A binder for this site on an OmpR/PhoB-type domain-containing protein from Hyphomicrobiales faces a mixed chemical problem. It must cover nonpolar side chains on helices while accommodating the glutamates, hydroxyls and exposed backbone beside them. The binder here is a nanobody, numbered sequentially along its chain. All structures and binding effects are computed estimates that only experiments could confirm.

Target sequence: MRCANGHCKNVLEFGDLSLDLHARQACVHGRPLDLINKEYQMLELLCLCSGQVVSKETFLVHLYGGIDEPETKIIDVFICKLRKKIGRETHDTVLIETVWGRGYRVNAEALA

Starting nanobody: QVQLVESGGGSVQAGGSLRLSCAASGYTRSLQMMGWFRQAPGKEREGVAALFTIAGTTYYADSVKGRFTVSLDNAKNTVYLQMNSLKPEDTALYYCAAIEEAKRGILRPEKYNYWGQGTQVTVSA

Co-folded model of the target and the binder:
């Protein structure tokens, strides 16, 4: 069921990728992605930023709240795992771009 | 030139409530973190509450957890601080602060680039 509260939808759709923000569920081609909580949070932030670059520092705030956070390298590990899970369902379409020296973003055109 | 304008300060008795507002304008990039800080006379400025605007996630100093609530009205670009069960030790000048890129140290004043002028909160015994 789509967003039922407020005037923003609780479901974000990017081509074959959908996020239900209320259920905290990501789907590709209508099939749920098997994401751990941190992976979902990574994808959630990328989609909420709507194609803008998300720095590794900003990911750490989102995942850990800026308290007892690990080194930024862990963000690269989560991105790698997330790319593999999405890639299985999208024939290696590049949905998450590396923006060298800055961070990561969702590729809006790849998702359309 | 980012501008932050606080309002809603005043005097109340212990146990009372106040709601502070911070209207943001003049930003060209999204303000990813907005926070409330306070400074009592003779003390250093300390973090009270903060909001990661992208995800709506909220953070609180231990001294105010359960009593204060920070929220955002995106349509008005306004951040609120609802202060309940106020205590005399909450007496301070309250500042709104913001930064474009959310970074670690979310309740540390030195991590914020933009500041309001402050609004006084006085809680009498």
């Amino acid at each position: 069921m789509r967003c039922a509260n407020g005037h923003c939808k609780n479901v974000l759709e990017f081509g074959d990728l959908s996020l239900d923000l209320h259920a905290r569920q990501a789907c590709v081609h209508g099939r749920p992605l098997d994401l751990i909580n941190k992976e979902y949070q990574m994808l959630e932030l990328l989609c909420l930023c709507s194609g803008q670059v998300v720095s590794k520092e900003t990911f750490l705030v989102h995942l850990y709240g800026g308290i007892d956070e690990p080194e930024t390298k862990i963000i690269d590990v989560f991105i790698c795992k997330l790319r593999k899970k999405i890639g299985r369902e999208t024939h290696d379409t590049v949905l998450i771009e590396t923006v060298w020296g800055r961070g990561y973003r969702v590729n809006a055109e790849a998702l359309a | 030139q980012v501008q932050l304008v606080e309002s809603g300060g005043g005097s109340v008795q212990a146990g009372g409530s106040l709601r502070l507002s911070c209207a943001a304008s003049g930003y060209t990039r999204s303000l990813q973190m907005m926070g409330w800080f306070r400074q009592a006379p003779g003390k250093e400025r300390e973090g009270v509450a903060a909001l990661f605007t992208i995800a709506g996630t909220t953070y609180y100093a231990d001294s105010v957890k359960g009593r204060f609530t920070v929220s955002l009205d995106n349509a008005k670009n306004t951040v609120y601080l609802q202060m309940n069960s106020l205590k005399p030790e909450d007496t301070a000048l309250y500042y709104c602060a913001a930064i474009e890129e959310a970074k670690r140290g979310i309740l540390r004043p030195e991590k914020y680039n933009y500041w309001g002028q402050g609004t006084q909160v006085t809680v009498s015994a």

At the start, the binder's CDR2 supplies nonpolar contacts: Phe52 rests against target Leu45, Thr58 and His62, and Ile54 against Leu45 and Leu48. Binder Tyr59 touches target Gly65 and hydrogen-bonds to the Val61 backbone. In CDR3, Arg104 forms salt bridges with target Glu57 and Glu69, while Glu101 and the Ala102 backbone hydrogen-bond to target Ser55 and Thr58, respectively.

The first design, Q32K/M33V/I99T, is computed to be strongly unfavorable, and no reliable pose emerges. In CDR1, Gln32 only grazed target Thr58, while binder Met33 and Ile99 had no consistent target contact. These contacts do not explain the loss.

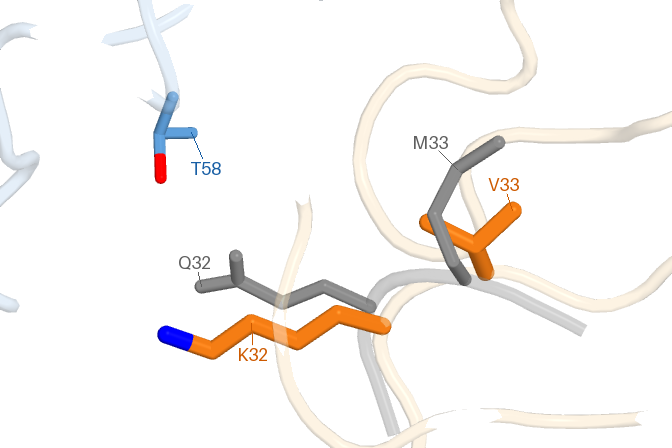
Q32K and M33V near target Thr58, with old side chains gray, new ones orange and target residues blue. These views use one predicted model apiece and draw its polar contacts as dashes; the text counts only contacts that most of the models share.

With Y59F/R104Y/G105F, predicted binding is reduced. Binder Phe59 lacks the hydroxyl that bonded to the target's Val61 backbone, and Tyr104 stays against Glu57 and Glu69 but cannot form salt bridges. Binder Phe105 adds a backbone hydrogen bond to target Gly66, apparently too little compensation, as the bonds to Ser55 and Thr58 also disappear.

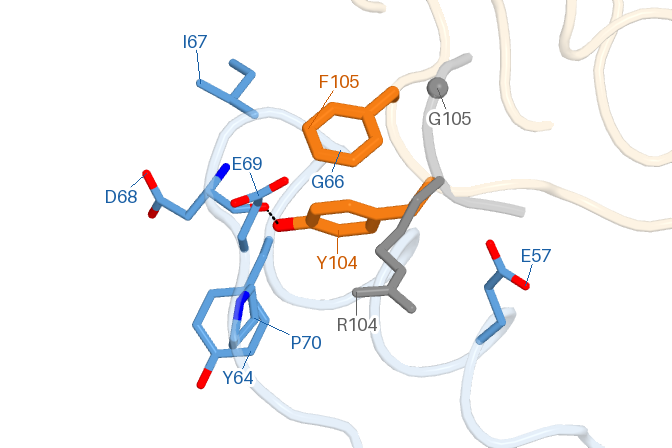
R104Y and G105F beside target Glu57, Gly66 and Glu69.

F52I/I54V/I106M is far inferior by the score and cannot be placed with confidence. The CDR2 substitutions shrink the side chains covering target Leu45, Leu48 and His62, which may leave that surface poorly filled. Methionine also replaces the isoleucine that lay against target Val61.

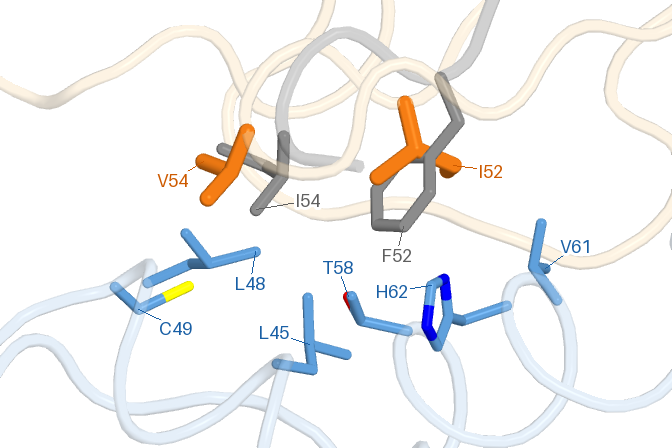
I54V and F52I with target Leu45, Leu48 and His62.

The modelled interface improves with F52Y/K103Q/R104K. The pose shifts, and binder Tyr52 meets target Val61 and hydrogen-bonds to His62, while Tyr59 moves its backbone partner from Val61 to Gly65. Binder Gln103 remains peripheral, and Lys104 touches target Glu69 without arginine's salt bridges. Contacts from binder Glu101 and Ile106 fade, so the gain has no clear single source. This becomes the best design so far.

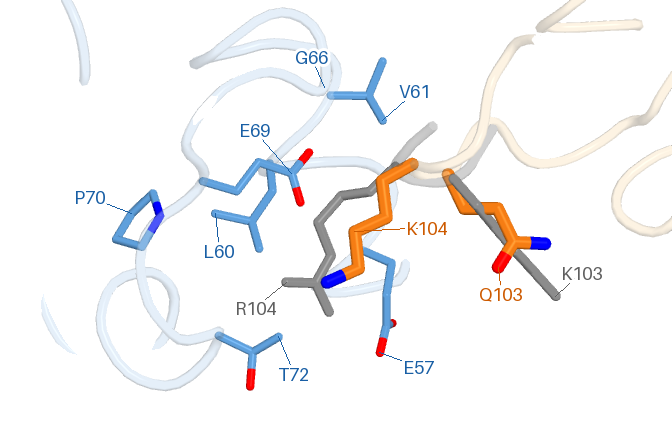
R104K and K103Q near target Glu57, Val61 and Glu69.

Y52F/I54P is computed to be favorable and is carried forward. After another shift, binder Phe52 gives up the hydrogen bond to target His62 but spans Leu45, Thr58, Val61 and His62. Binder Pro54 reaches target Cys49 as well as Leu45, and its compact ring may also stiffen CDR2. Binder Gln32 gains a hydrogen bond to target Thr58, while Tyr59 loses its bond to Gly65.

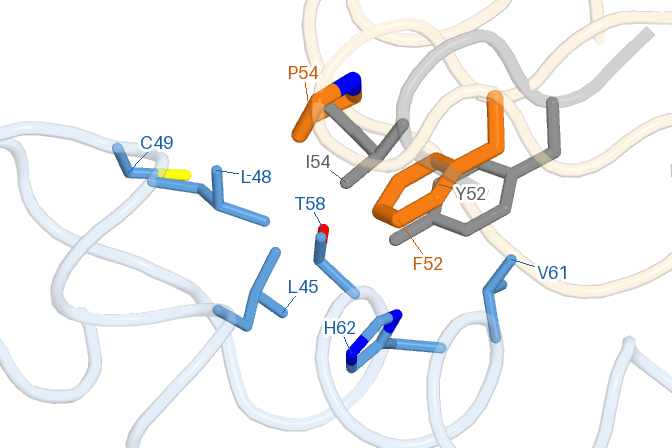
Y52F and I54P against target Leu45, Cys49, Val61 and His62.

Predicted binding drops sharply with K104L/I106D, leaving no dependable pose. Binder Lys104 lay against target Glu69, and Ile106 skimmed Val61, Gly65 and Gly66. Removing a positive charge and adding a negative one plausibly suits this acidic edge poorly.

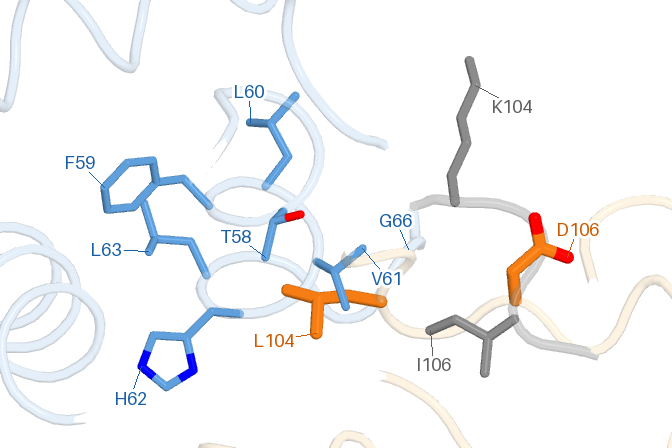
K104L and I106D laid onto the earlier pose, near target Val61 and Gly66.

P54T/Y59R/Q103N is also much inferior by the score, with its placement unresolved. Threonine puts a hydroxyl where proline met target Leu45 and Cys49, and arginine removes the ring that covered Gly65. Either could matter more than shortening the binder's peripheral Gln103.

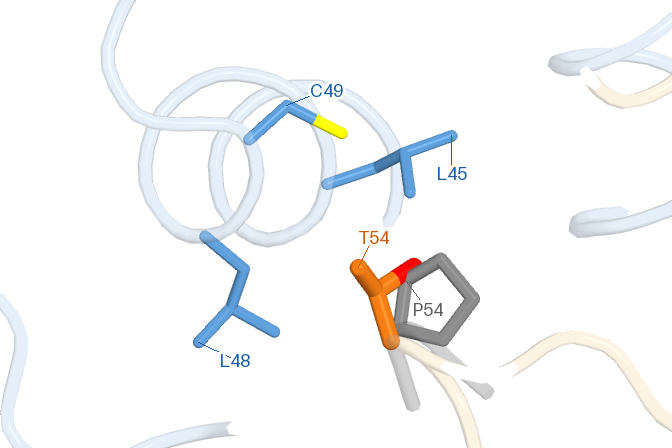
P54T beside target Leu45, Leu48 and Cys49.

For Q32N/A102L/Q103I, the modelled interface deteriorates severely and no pose is trustworthy. Asparagine may be too short to keep binder Gln32's hydrogen bond to target Thr58. Leucine may crowd the spot where the binder's Ala102 bonded through its backbone to Thr58 and touched Val61.

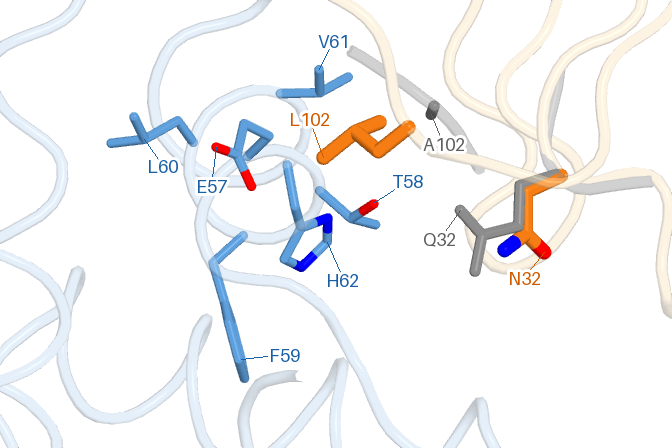
A102L and Q32N laid onto the earlier pose, near target Thr58 and Val61.

F52L/Y59W/Q103D is computed to be highly unfavorable. Binder Leu52 keeps only target His62 among phenylalanine's partners. Binder Asp103 touches target Glu57 and brings a like charge near Glu69, which loses its contact with Lys104. These changes seem to outweigh binder Trp59's added contact with target Val61 and hydrogen bond to the Gly65 backbone.

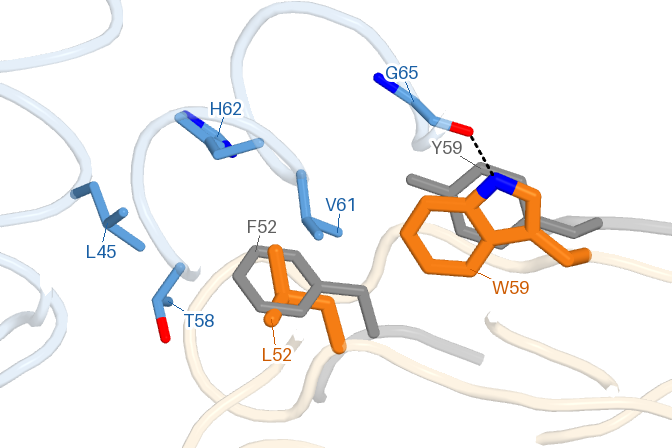
F52L and Y59W with target Leu45, Val61, His62 and Gly65.

F52I/A102L greatly reduces predicted binding and yields no credible pose. It removes the ring spanning target Leu45, Thr58, Val61 and His62 while adding bulk at the binder's close backbone approach to Thr58. Both substitutions appeared in earlier unfavorable designs, but neither is tested alone.

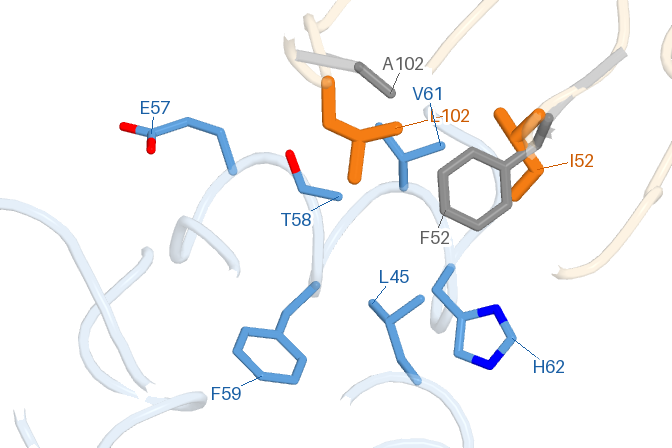
A102L and F52I laid onto the earlier pose, near target Leu45, Thr58 and His62.

Y59W/E101D/Q103K is superior by the score and becomes the best design so far. Where tyrosine touched only target Gly65, binder Trp59 also covers Val61 and hydrogen-bonds to the Gly65 backbone, as an indole NH can. Binder Asp101 and Lys103 remain marginal contacts, and Ala102 loses its contact with Val61. Tryptophan is the likeliest contributor, though its earlier appearance with F52L and Q103D shows that its companions matter.

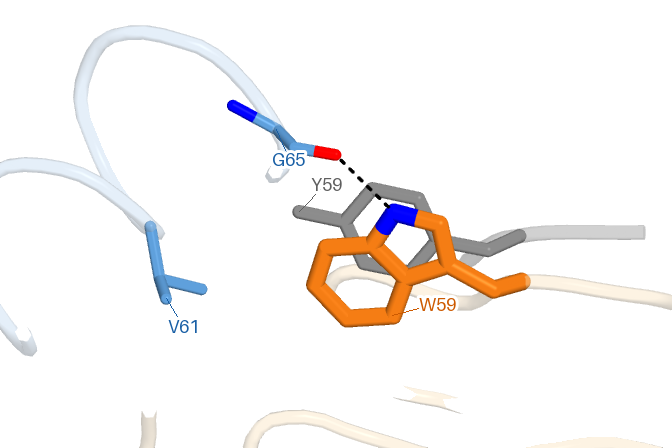
Y59W over target Val61 and Gly65.

S30P/D101L/I106Y leaves predicted binding much reduced. Proline exchanges binder Ser30's hydrogen bond to target Gln52 for simple contact, and Leu101 only brushes Thr58. Binder Tyr106, however, covers target Val61, Gly65 and Gly66 and hydrogen-bonds to Glu69 and the Gly66 backbone. The contacts do not readily explain so large a loss.

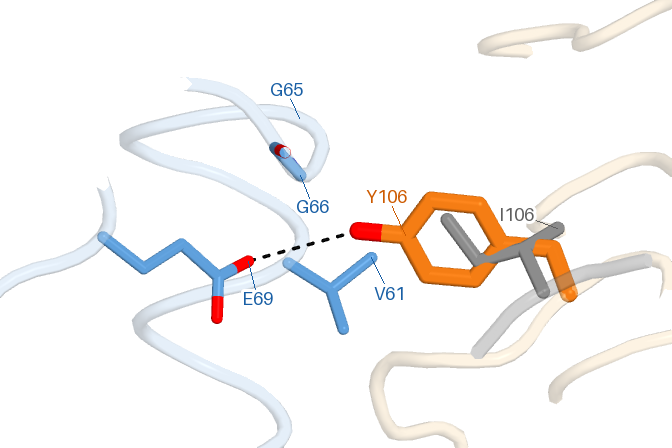
I106Y among target Val61, Gly65, Gly66 and Glu69.

The modelled interface deteriorates markedly with S30T/P54F/K103I, and the binder's position becomes uncertain. Phenylalanine may be too large for proline's place against target Leu45 and Cys49. Threonine retains a hydroxyl that could serve target Gln52, while isoleucine removes a positive charge near Glu57.

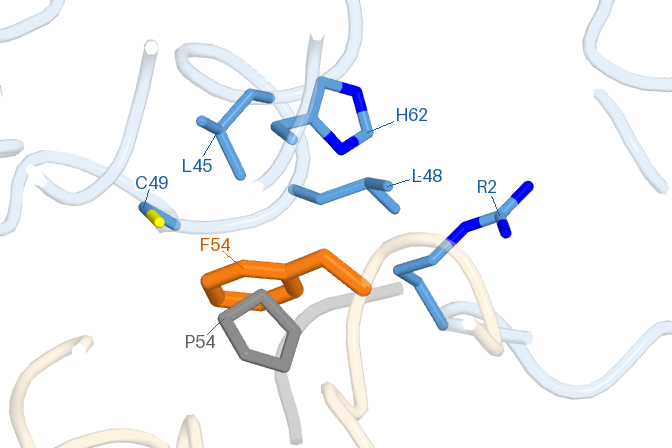
P54F near target Leu45, Leu48 and Cys49.

R29Y/F52D is far inferior by the score, without a convincing pose. Tyrosine removes the like-charge pairing of binder Arg29 with target Arg102. Aspartate, however, puts a charge where a ring covered target Leu45, Thr58 and His62, and the cost of burying it probably dominates.

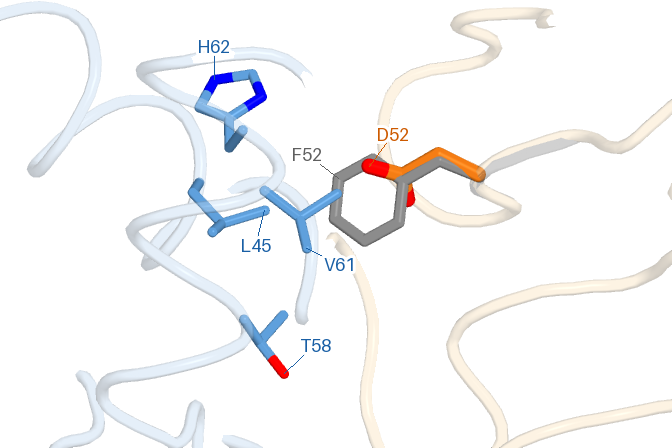
F52D laid onto the earlier pose, beside target Leu45, Thr58 and His62.

Predicted binding falls steeply for F52G/A102G/K103P, which has no well-defined placement. Glycine strips away the side chain covering target Leu45 and His62. In CDR3, a flexible glycine followed by proline could disturb the backbone that hydrogen-bonded to target Thr58.

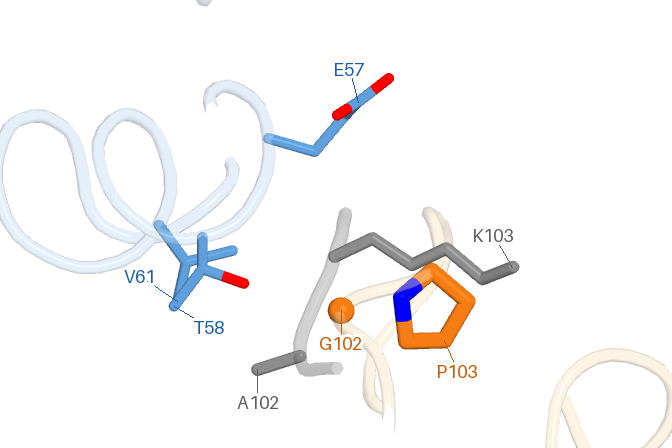
A102G and K103P laid onto the earlier pose, near target Glu57, Thr58 and Val61.

R29K/A55P/K104N is computed to be very unfavorable, again without a reliable pose. Lysine preserves the positive charge near target Arg102. Proline may distort CDR2 where binder Ala55 grazed target Leu48 and His62, and asparagine lacks the reach and charge that lysine offered Glu69.

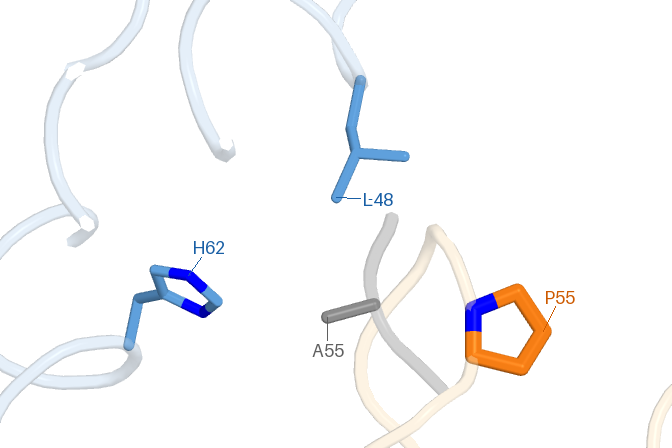
A55P laid onto the earlier pose, beside target Leu48 and His62.

With F52Y/D101Y/I106M, the modelled interface deteriorates greatly and the pose is unresolved. Tyrosine at binder position 52 belonged to an earlier improvement, so that ring is not inherently unsuitable. The newer CDR2 may accommodate it differently, or the added bulk near target Ser55 and Thr58 and the methionine near Val61 may be responsible.

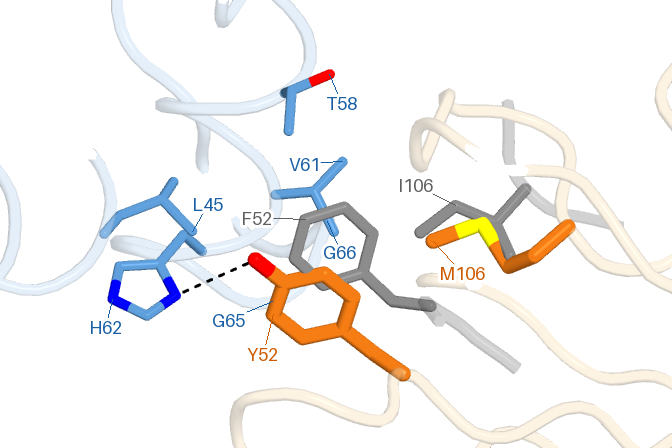
F52Y and I106M near target Val61, His62 and Gly65.

S30D/F52M/K104E substantially reduces predicted binding. Binder Asp30 keeps the hydrogen bond to target Gln52, and Arg29 no longer sits near target Arg102. But binder Met52 loses Thr58 while retaining Leu45 and His62, and Glu104 sets a negative charge against target Glu69, a likely source of repulsion.

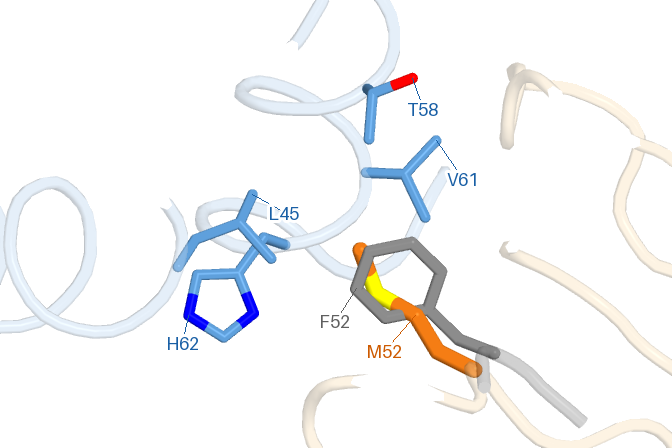
F52M against target Leu45, Thr58 and His62.

The best design overall is the one produced by Y59W/E101D/Q103K. It differs from the start by I54P/Y59W/E101D/R104K, is far superior by the score, and has a confidently predicted interface.

Final nanobody: QVQLVESGGGSVQAGGSLRLSCAASGYTRSLQMMGWFRQAPGKEREGVAALFTPAGTTWYADSVKGRFTVSLDNAKNTVYLQMNSLKPEDTALYYCAAIEDAKKGILRPEKYNYWGQGTQVTVSA

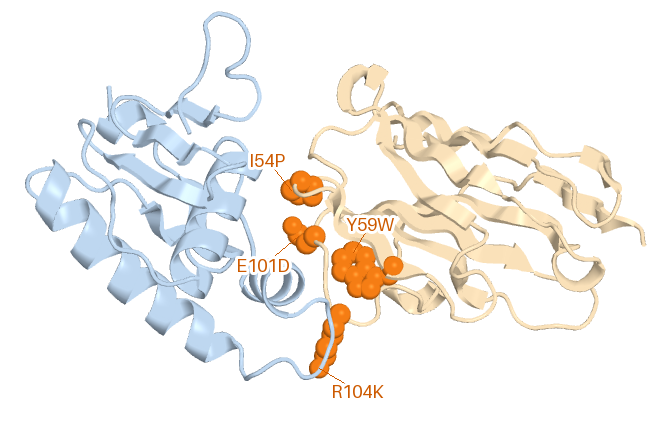
The final complex, with the target pale blue, the binder pale orange and the side chains that differ from the start as orange spheres.

The predictions favor a nonpolar CDR2 center with polar contacts around it, although every substitution was tested in combination. Binder position 52 appears to want an aromatic ring, preferably phenylalanine, over target Leu45, Thr58 and His62. Compact proline suits position 54 against Leu45 and Cys49, and tryptophan suits position 59, covering Val61 and bonding to the Gly65 backbone. Around these, the models favor keeping binder Ser30's hydrogen bond to target Gln52, and Gln32 and a small Ala102 bonded to target Thr58. Position 104 does best with a positive side chain beside target Glu69, though salt bridges are not required.

The predictions argue against nonaromatic residues at binder position 52, a large ring at 54, leucine or glycine at 102, and negative charges in CDR3 facing target Glu69. Added contacts alone, such as those of binder Tyr106, do not ensure better predicted binding.